Side-chain changes in a minibinder against a DUF2383 domain-containing protein

A phenylalanine marks the site on this target, a DUF2383 domain-containing protein from Bacillota. It lies on a helical, largely nonpolar surface, which a 73-residue minibinder covers with two helices. All structures and binding outcomes described here are computed, not measured.

Target sequence: MDKQTVTLLKECNAGCKMAINSMERLSDFLMNGELEQTLTTYKEQHKKLEEESEKLLTELGESGQQPDKIAAAFSLITTEVKLMVKDDSTQIAKLLMNGCNMGIQSISECMNKCPDASHGSISLAKKLVKCEEKLMEDMKKYL

Starting binder sequence: SRLRRIRELITALRRFAEIFADLSEEYEDKARDVDEDDEDDREYYEDKAEAYAGYREEAIDYIELLEELEAEQ

Here is the predicted structure of the unmutated complex.
Amino acid sequence: MDKQTVTLLKECNAGCKMAINSMERLSDFLMNGELEQTLTTYKEQHKKLEEESEKLLTELGESGQQPDKIAAAFSLITTEVKLMVKDDSTQIAKLLMNGCNMGIQSISECMNKCPDASHGSISLAKKLVKCEEKLMEDMKKYL
Amino acid sequence: SRLRRIRELITALRRFAEIFADLSEEYEDKARDVDEDDEDDREYYEDKAEAYAGYREEAIDYIELLEELEAEQ
């Protein structure tokens, strides 16, 4: 239980950190106020989930998983390349939806591997998946 | 200038491709050094090596895209 709980919480924590970093990087390219406001809302939701996961990990004597800084820097470069080719709301929405899909898969796979994780950690993981699903749904109108 | 930025991005991506190749090899070495009974650790290192190899391939793909854009300038 504790091992599976820690594994799931670390995955959620890292996922939140990566999502926040993605949204912060994309904010520099936003020309659409509605889209910018939507991203601000979801960034705040991910920050709350990150904080919740960190609190639960600390109670177990653990700490959150640090994001891969080299991969994050690489993602900044690839985002600029994609937007150099096509800089509009449709491309930004596609990038966000791809990230949401990756997050949903990663967290869901982790939940399936951690069936004995605590109720609190499973509840947190489900909140994160739902957040990604809602963000993906909200992006469809920009496609 | 746009052309200057394209060239800067190509240079950066080439450096990332080299970094990811080195990281992928490092994790492959770690996976080979893990005790046979430590399947979870070996799988972790193998997954990391594969991820970095994928990042390297992605960098190469973007270099090719940018080289096409450069030729169009």
């Amino acid at each position: 239980m504790d091992k599976q709980t820690v594994t799931l919480l670390k995955e959620c924590n890292a996922g939140c950190k990566m999502a926040i970093n993605s949204m912060e990087r994309l904010s520099d390219f936003l020309m659409n106020g509605e889209l910018e406001q939507t991203l601000t809302t979801y960034k705040e939701q991910h920050k709350k989930l990150e904080e919740e996961s960190e609190k639960l990990l600390t109670e177990l004597g653990e700490s959150g998983q640090q994001p891969d800084k080299i991969a994050a820097a690489f993602s900044l470069i690839t985002t600029e390349v994609k937007l150099m080719v096509k800089d509009d709301s449709t491309q930004i929405a596609k990038l966000l939806m791809n990230g949401c899909n990756m997050g949903i898969q990663s967290i869901s796979e982790c939940m399936n591997k951690c069936p004995d994780a605590s109720h609190g950690s499973i509840s947190l993981a489900k909140k994160l998946v739902k957040c990604e699903e809602k963000l993906m749904e909200d992006m469809k109108k920009y496609l | 200038s746009r052309l200057r930025r394209i060239r800067e991005l190509i240079t950066a991506l080439r450096r990332f491709a080299e970094i990811f190749a080195d990281l992928s090899e490092e994790y492959e070495d770690k996976a080979r050094d893990v005790d046979e009974d430590d399947e979870d650790d070996r799988e972790y290192y193998e997954d990391k090596a594969e991820a970095y190899a994928g990042y390297r391939e992605e960098a190469i793909d973007y270099i090719e895209l940018l080289e096409e854009l450069e030729a169009e300038q």

Each design is made from, and compared with, the best so far, called the incumbent. Changes always refer to binder residues.

Design 1. With Phe16Ile/Tyr62Leu/Leu69Ile, the binder is predicted to bind more tightly. On helix 2, Leu62 gives up the tyrosine's hydrogen bond to target Lys82, keeps Thr78 and Val81, and gains Phe74. On helix 1, Ile16 retains only Phe74 of the target residues its predecessor reached, while position 69 remains marginal. Binder Tyr52 also loses its hydrogen bond to target Asp68. Nonpolar fit around Phe74 may outweigh these losses, although no single change can be credited. All three are carried forward.

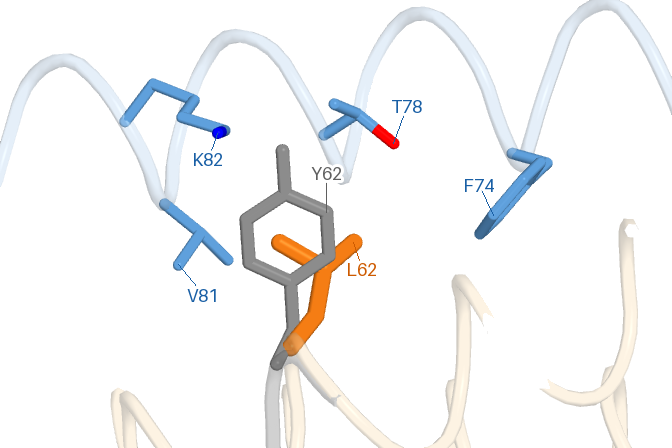
Tyr62Leu beside target Phe74, Thr78, Val81 and Lys82, with the old side chain gray, the new one orange and target residues blue. In every panel, a dashed line is a polar contact in that particular model; the text counts only contacts that most of the models share.

Design 2. The Glu36Asp/Leu62Thr/Leu65Glu variant shows greatly reduced predicted binding. Thr62 keeps target Val81 but no longer reaches Phe74 or Thr78, and Glu65 loses target Val85. Loop position 36 has no stable contact in either form. Placing polar groups where two leucines covered a nonpolar surface is the likely cost.

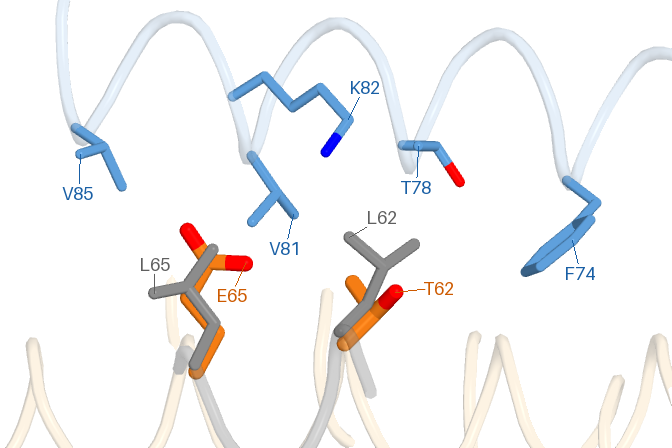
Leu62Thr and Leu65Glu with target Phe74, Thr78, Val81, Lys82 and Val85.

Design 3. Leu9Ile is expected to lower affinity sharply. Leu9, on helix 1, rests against target Ile77, Glu80 and Met84, whereas the variant cannot be placed reliably on the target. The two side chains are isomers, so shape is the probable cause: isoleucine branches next to the backbone and may not fit the same space.

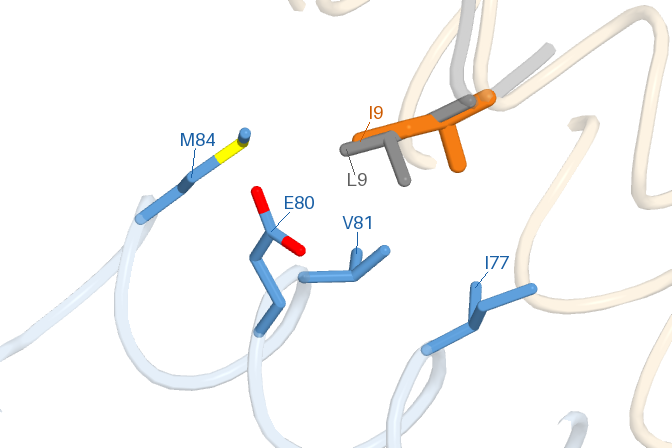
Leu9Ile with target Ile77, Glu80, Val81 and Met84.

Design 4. With Leu13Phe, the binder is predicted to bind far more loosely. Leu13 lies one helical turn from Leu9 and contacts target Phe74 and Ile77. No dependable complex emerges with phenylalanine, suggesting that a rigid ring is a poor match for this space despite being hydrophobic.

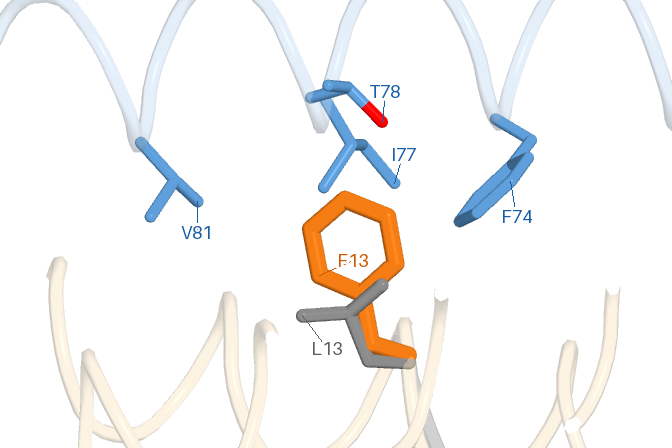
Leu13Phe, laid onto the earlier design's pose, with target Phe74, Ile77, Thr78 and Val81.

Design 5. The Phe20Leu/Lys48Phe/Leu62Thr variant shows much weaker predicted binding, and its placement is uncertain. It removes the helix 1 ring that covers target Ile70 and Phe74, together with the leucine on Phe74's helix 2 side. Lys48 has no lasting target contact to lose. Thinning both sets of contacts with Phe74 could explain the result.

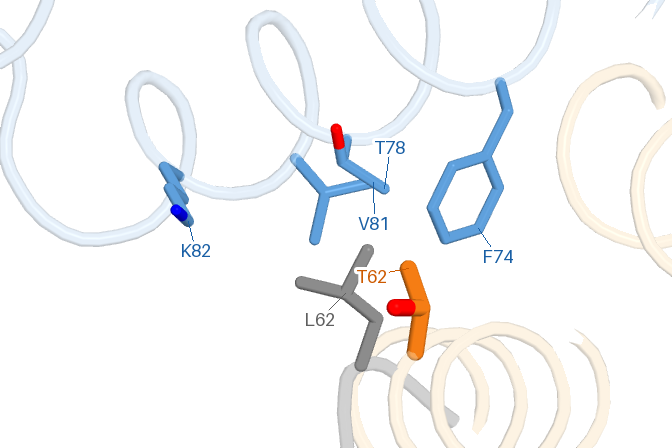
Leu62Thr with target Phe74, Thr78, Val81 and Lys82.

Design 6. Ile19Asp/Phe20Tyr/Glu67Leu is expected to raise affinity. Tyr20 keeps an aromatic ring against target Ile70 and Phe74, Asp19 still touches Ile70, and position 67 stays out of the interface. The contacts are essentially unchanged and do not explain the gain. This design becomes the incumbent.

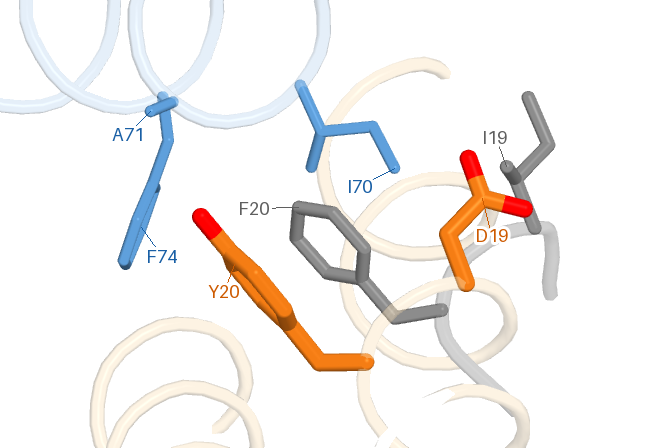
Phe20Tyr and Ile19Asp with target Ile70, Ala71 and Phe74.

Design 7. With Ile16Leu/Tyr20Thr/Leu62Asn, the binder is predicted to bind more loosely. Thr20 only grazes target Ile70, Asn62 keeps only Val81, and Leu16 trades Ala73 for Ile70. Target Phe74 thus loses binder residues 20 and 62, and Leu13 as well. New contacts, including a hydrogen bond from binder Arg2 to the backbone of target Met84, apparently compensate only in part.

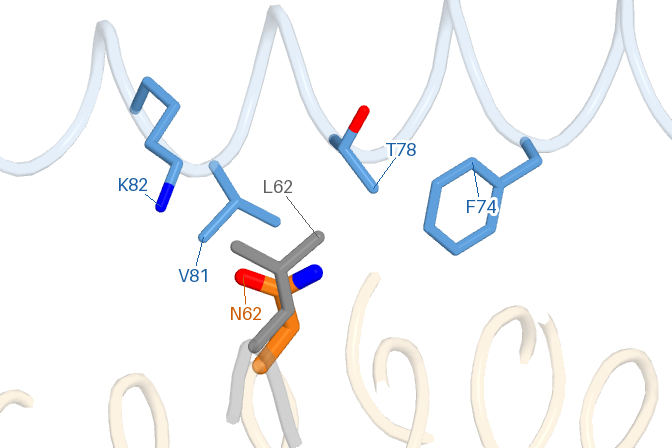
Leu62Asn with target Phe74, Thr78, Val81 and Lys82.

Design 8. The Ala59Ile/Leu62Val/Leu66Ile variant shows a large fall in predicted binding and no well-defined complex. In the incumbent, Ala59 and Leu62 meet target Phe74, and Leu66 meets Val81. All three replacements are nonpolar but branch next to the backbone, which may both disturb the fit and make helix 2 less stable.

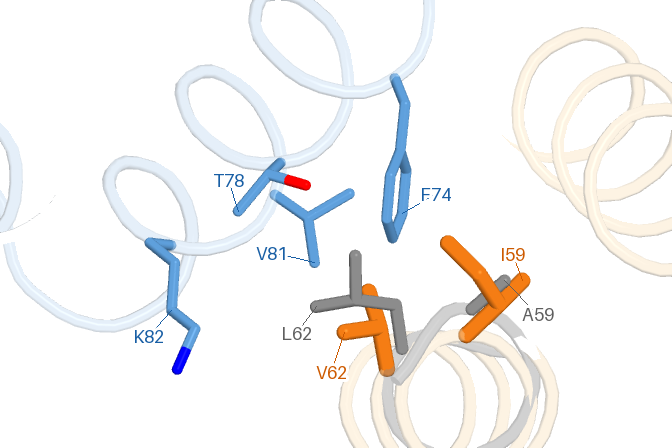
Leu62Val and Ala59Ile, laid onto the earlier design's pose, with target Phe74, Thr78, Val81 and Lys82.

Design 9. Asp19Phe/Leu65Ala/Ile69Thr is expected to lower affinity substantially. Phe19 contacts target Ile70, as the aspartate does. Ala65 loses target Val85 and only brushes Val81, while Thr69 keeps a faint contact with Val85. Exposure of the two valines seems the likeliest cause, and a new contact between binder Arg5 and target Met84 does not offset the changes.

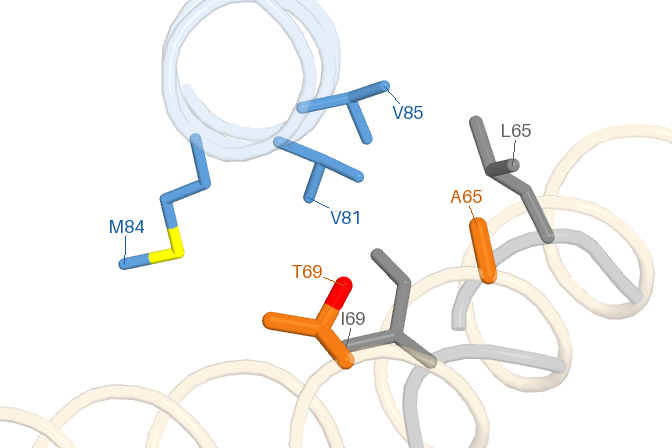
Leu65Ala and Ile69Thr with target Val81, Met84 and Val85.

Design 10. With Lys48Gln/Tyr55Ile/Leu62Glu, the binder is predicted to bind far more loosely, and its position on the target is unresolved. In the incumbent, Lys48 makes no stable contact and Tyr55 only skims target Phe74 and Met102. Suspicion therefore falls on Glu62, which would bring a charge against Phe74 and Val81, even though target Lys82 is nearby.

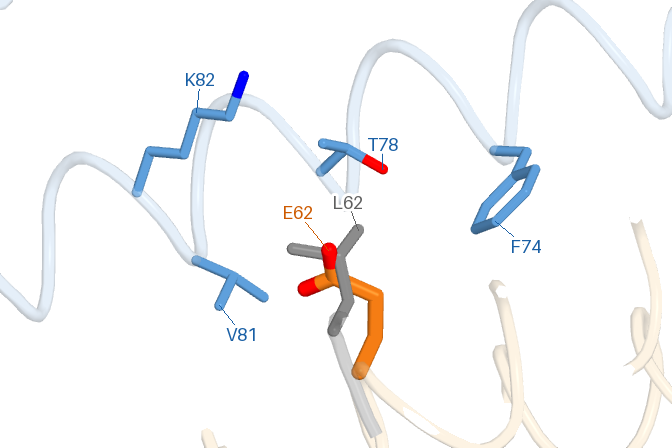
Leu62Glu with target Phe74, Thr78, Val81 and Lys82.

Design 11. The Ala12Val/Tyr20Arg/Tyr44Arg variant shows greatly reduced predicted binding. Val12 makes firmer contact with target Ile77, and Arg20 forms a salt bridge to Asp68 while keeping Ile70. However, Arg20 leaves Phe74, and Arg44 loses the tyrosine's contact with target Lys113, whose charge it shares. The salt bridge appears to be a poor exchange for the aromatic contacts.

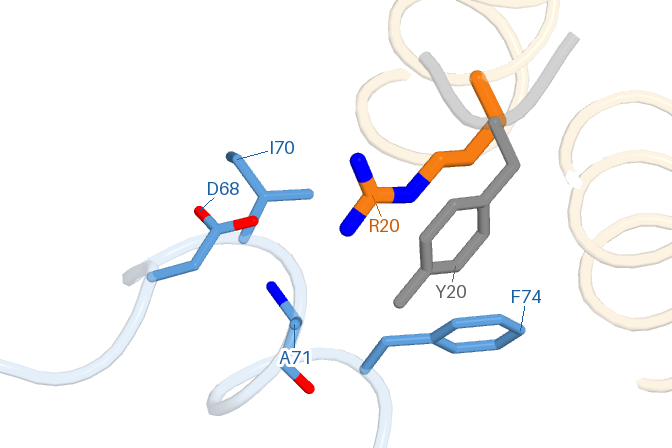
Tyr20Arg with target Asp68, Ile70, Ala71 and Phe74.

Design 12. Leu13Met/Tyr44Thr/Ala59Leu is expected to lower affinity sharply. Met13 keeps target Ile77 but exchanges Phe74 for Val81, and binder Leu9 shifts from Ile77 to Val81. Leu59 still meets Phe74, while Thr44 scarcely reaches target Lys113. The altered side chains may unsettle the fit of helix 1, despite a new salt bridge from binder Glu58 to target Lys82.

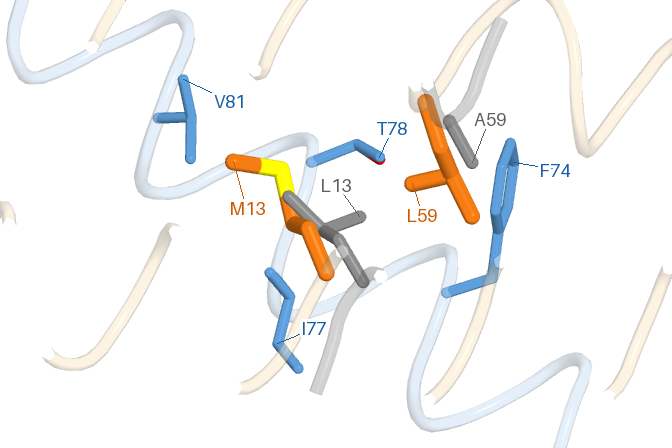
Leu13Met and Ala59Leu with target Phe74, Ile77, Thr78 and Val81.

Design 13. With Leu13Ala/Tyr20Phe/Leu23Tyr, the binder is predicted to bind much more loosely. Ala13 reaches neither target Phe74 nor Ile77. Phe20 preserves the tyrosine's contacts, and Tyr23 strengthens a marginal one with target Ile70. The gap left at position 13 is the most plausible cause, even though binder Leu62 now touches Ile77.

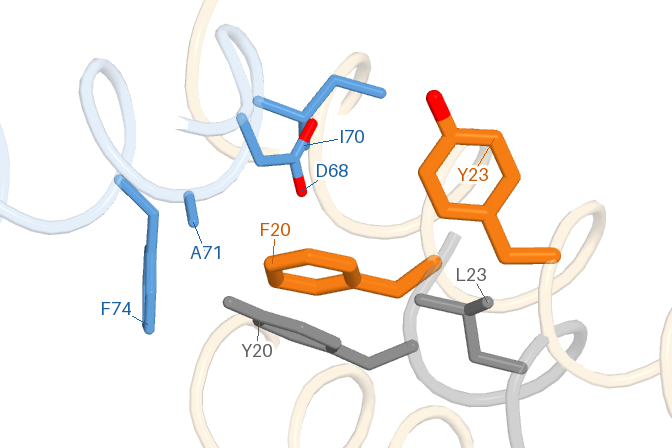
Tyr20Phe and Leu23Tyr with target Asp68, Ile70, Ala71 and Phe74.

Design 14. The Arg5Asn/Leu13Ile/Tyr20Asp variant shows far weaker predicted binding and cannot be positioned with confidence. It removes the arginine that pairs with target Glu80, reshapes the side chain against Phe74 and Ile77, and substitutes a small acid for the ring on Ile70 and Phe74. Any of these helix 1 changes could be responsible.

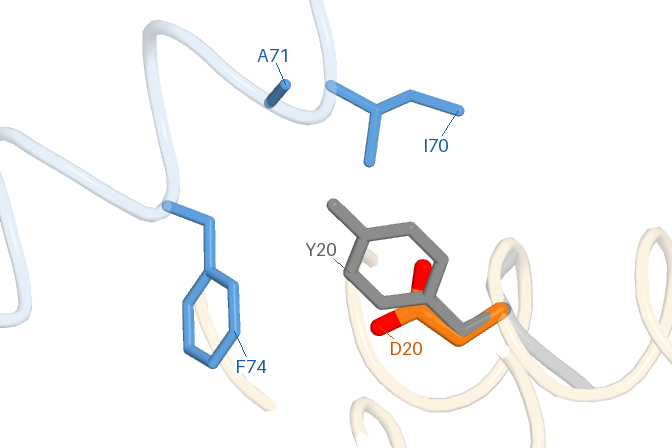
Tyr20Asp, laid onto the earlier design's pose, with target Ile70, Ala71 and Phe74.

Design 15. Ile16Tyr/Tyr20Met/Tyr44Gln is expected to lower affinity greatly, and no reliable complex is obtained. The incumbent has Ile16 against target Ala73 and Phe74, Tyr20 against Ile70 and Phe74, and Tyr44 against Lys113. Since the starting binder accommodates phenylalanine at position 16, bulk alone is an unlikely explanation. The added hydroxyl there, or the loss of either other ring, may matter more.

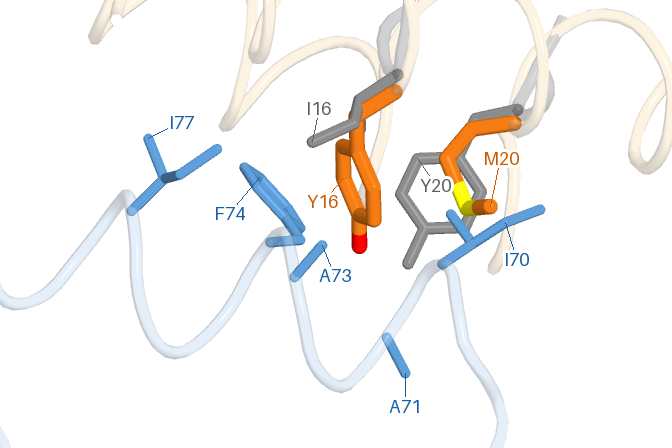
Ile16Tyr and Tyr20Met, laid onto the earlier design's pose, with target Ile70, Ala71, Ala73, Phe74 and Ile77.

Design 16. With Ile10Lys, the binder is predicted to bind more tightly. Neither side chain at this helix 1 position makes stable target contact, and the only gain is a firmer contact between binder Ile69 and target Val85. The effect is presumably indirect, perhaps because lysine suits a helix or a solvent-facing position better than isoleucine. The change is kept.

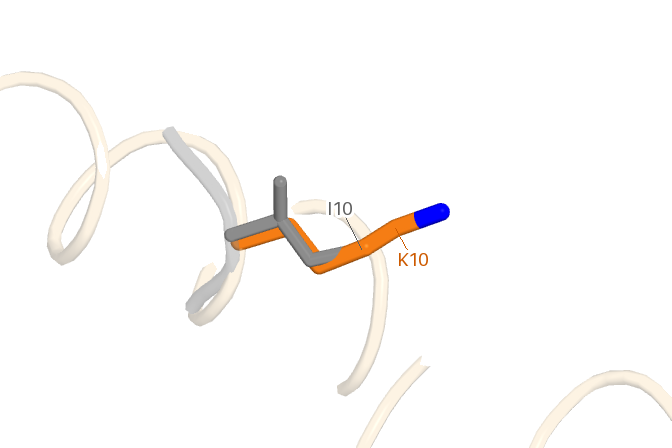
Ile10Lys, with no target residue close enough to be drawn.

Design 16 is the best overall, combining Ile10Lys with the changes of designs 1 and 6. It has a confidently modelled interface and is predicted to bind far better than the starting binder.

Final binder sequence: SRLRRIRELKTALRRIAEDYADLSEEYEDKARDVDEDDEDDREYYEDKAEAYAGYREEAIDLIELLLEIEAEQ

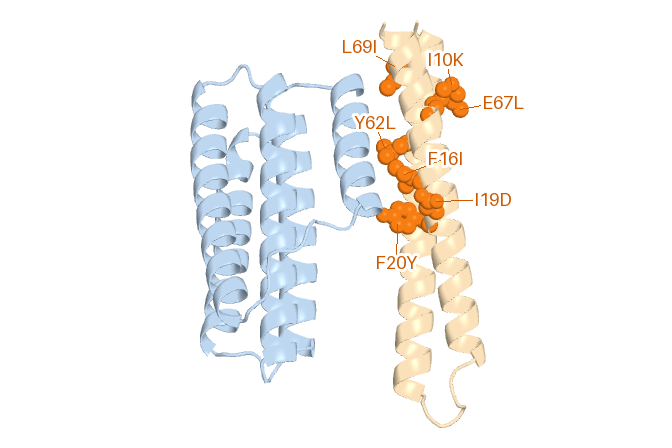
The whole final complex, with the target pale blue, the binder pale orange and the side chains that differ from the start as orange spheres.

The predictions favor a binder that surrounds target Phe74 with closely fitted, mostly nonpolar side chains and continues that cover from Ile70 to Val85. On helix 1, the firmest evidence is for Leu9, against Ile77, Glu80 and Met84, and Leu13, against Phe74 and Ile77, because a single change at either is heavily penalized. The best design also has Ile16 beside Ala73 and Phe74, an aromatic ring at position 20 over Ile70 and Phe74, Ile6 on Met84, and Arg5 paired with Glu80, albeit near the like charge of target Arg25.

On helix 2, the predictions favor a small Ala59 against Phe74, Leu62 spanning Phe74, Thr78 and Val81, and Leu65, Leu66 and Ile69 over Val81 and Val85. These preferences are less certain, as they rest on combined changes.

The predictions argue against replacing the interface leucines with shorter, polar or beta-branched residues, putting a ring at position 13, or giving up contact with Phe74 in exchange for salt bridges. Charge is better placed at the rim, as with Asp19, or outside the interface, as with Lys10.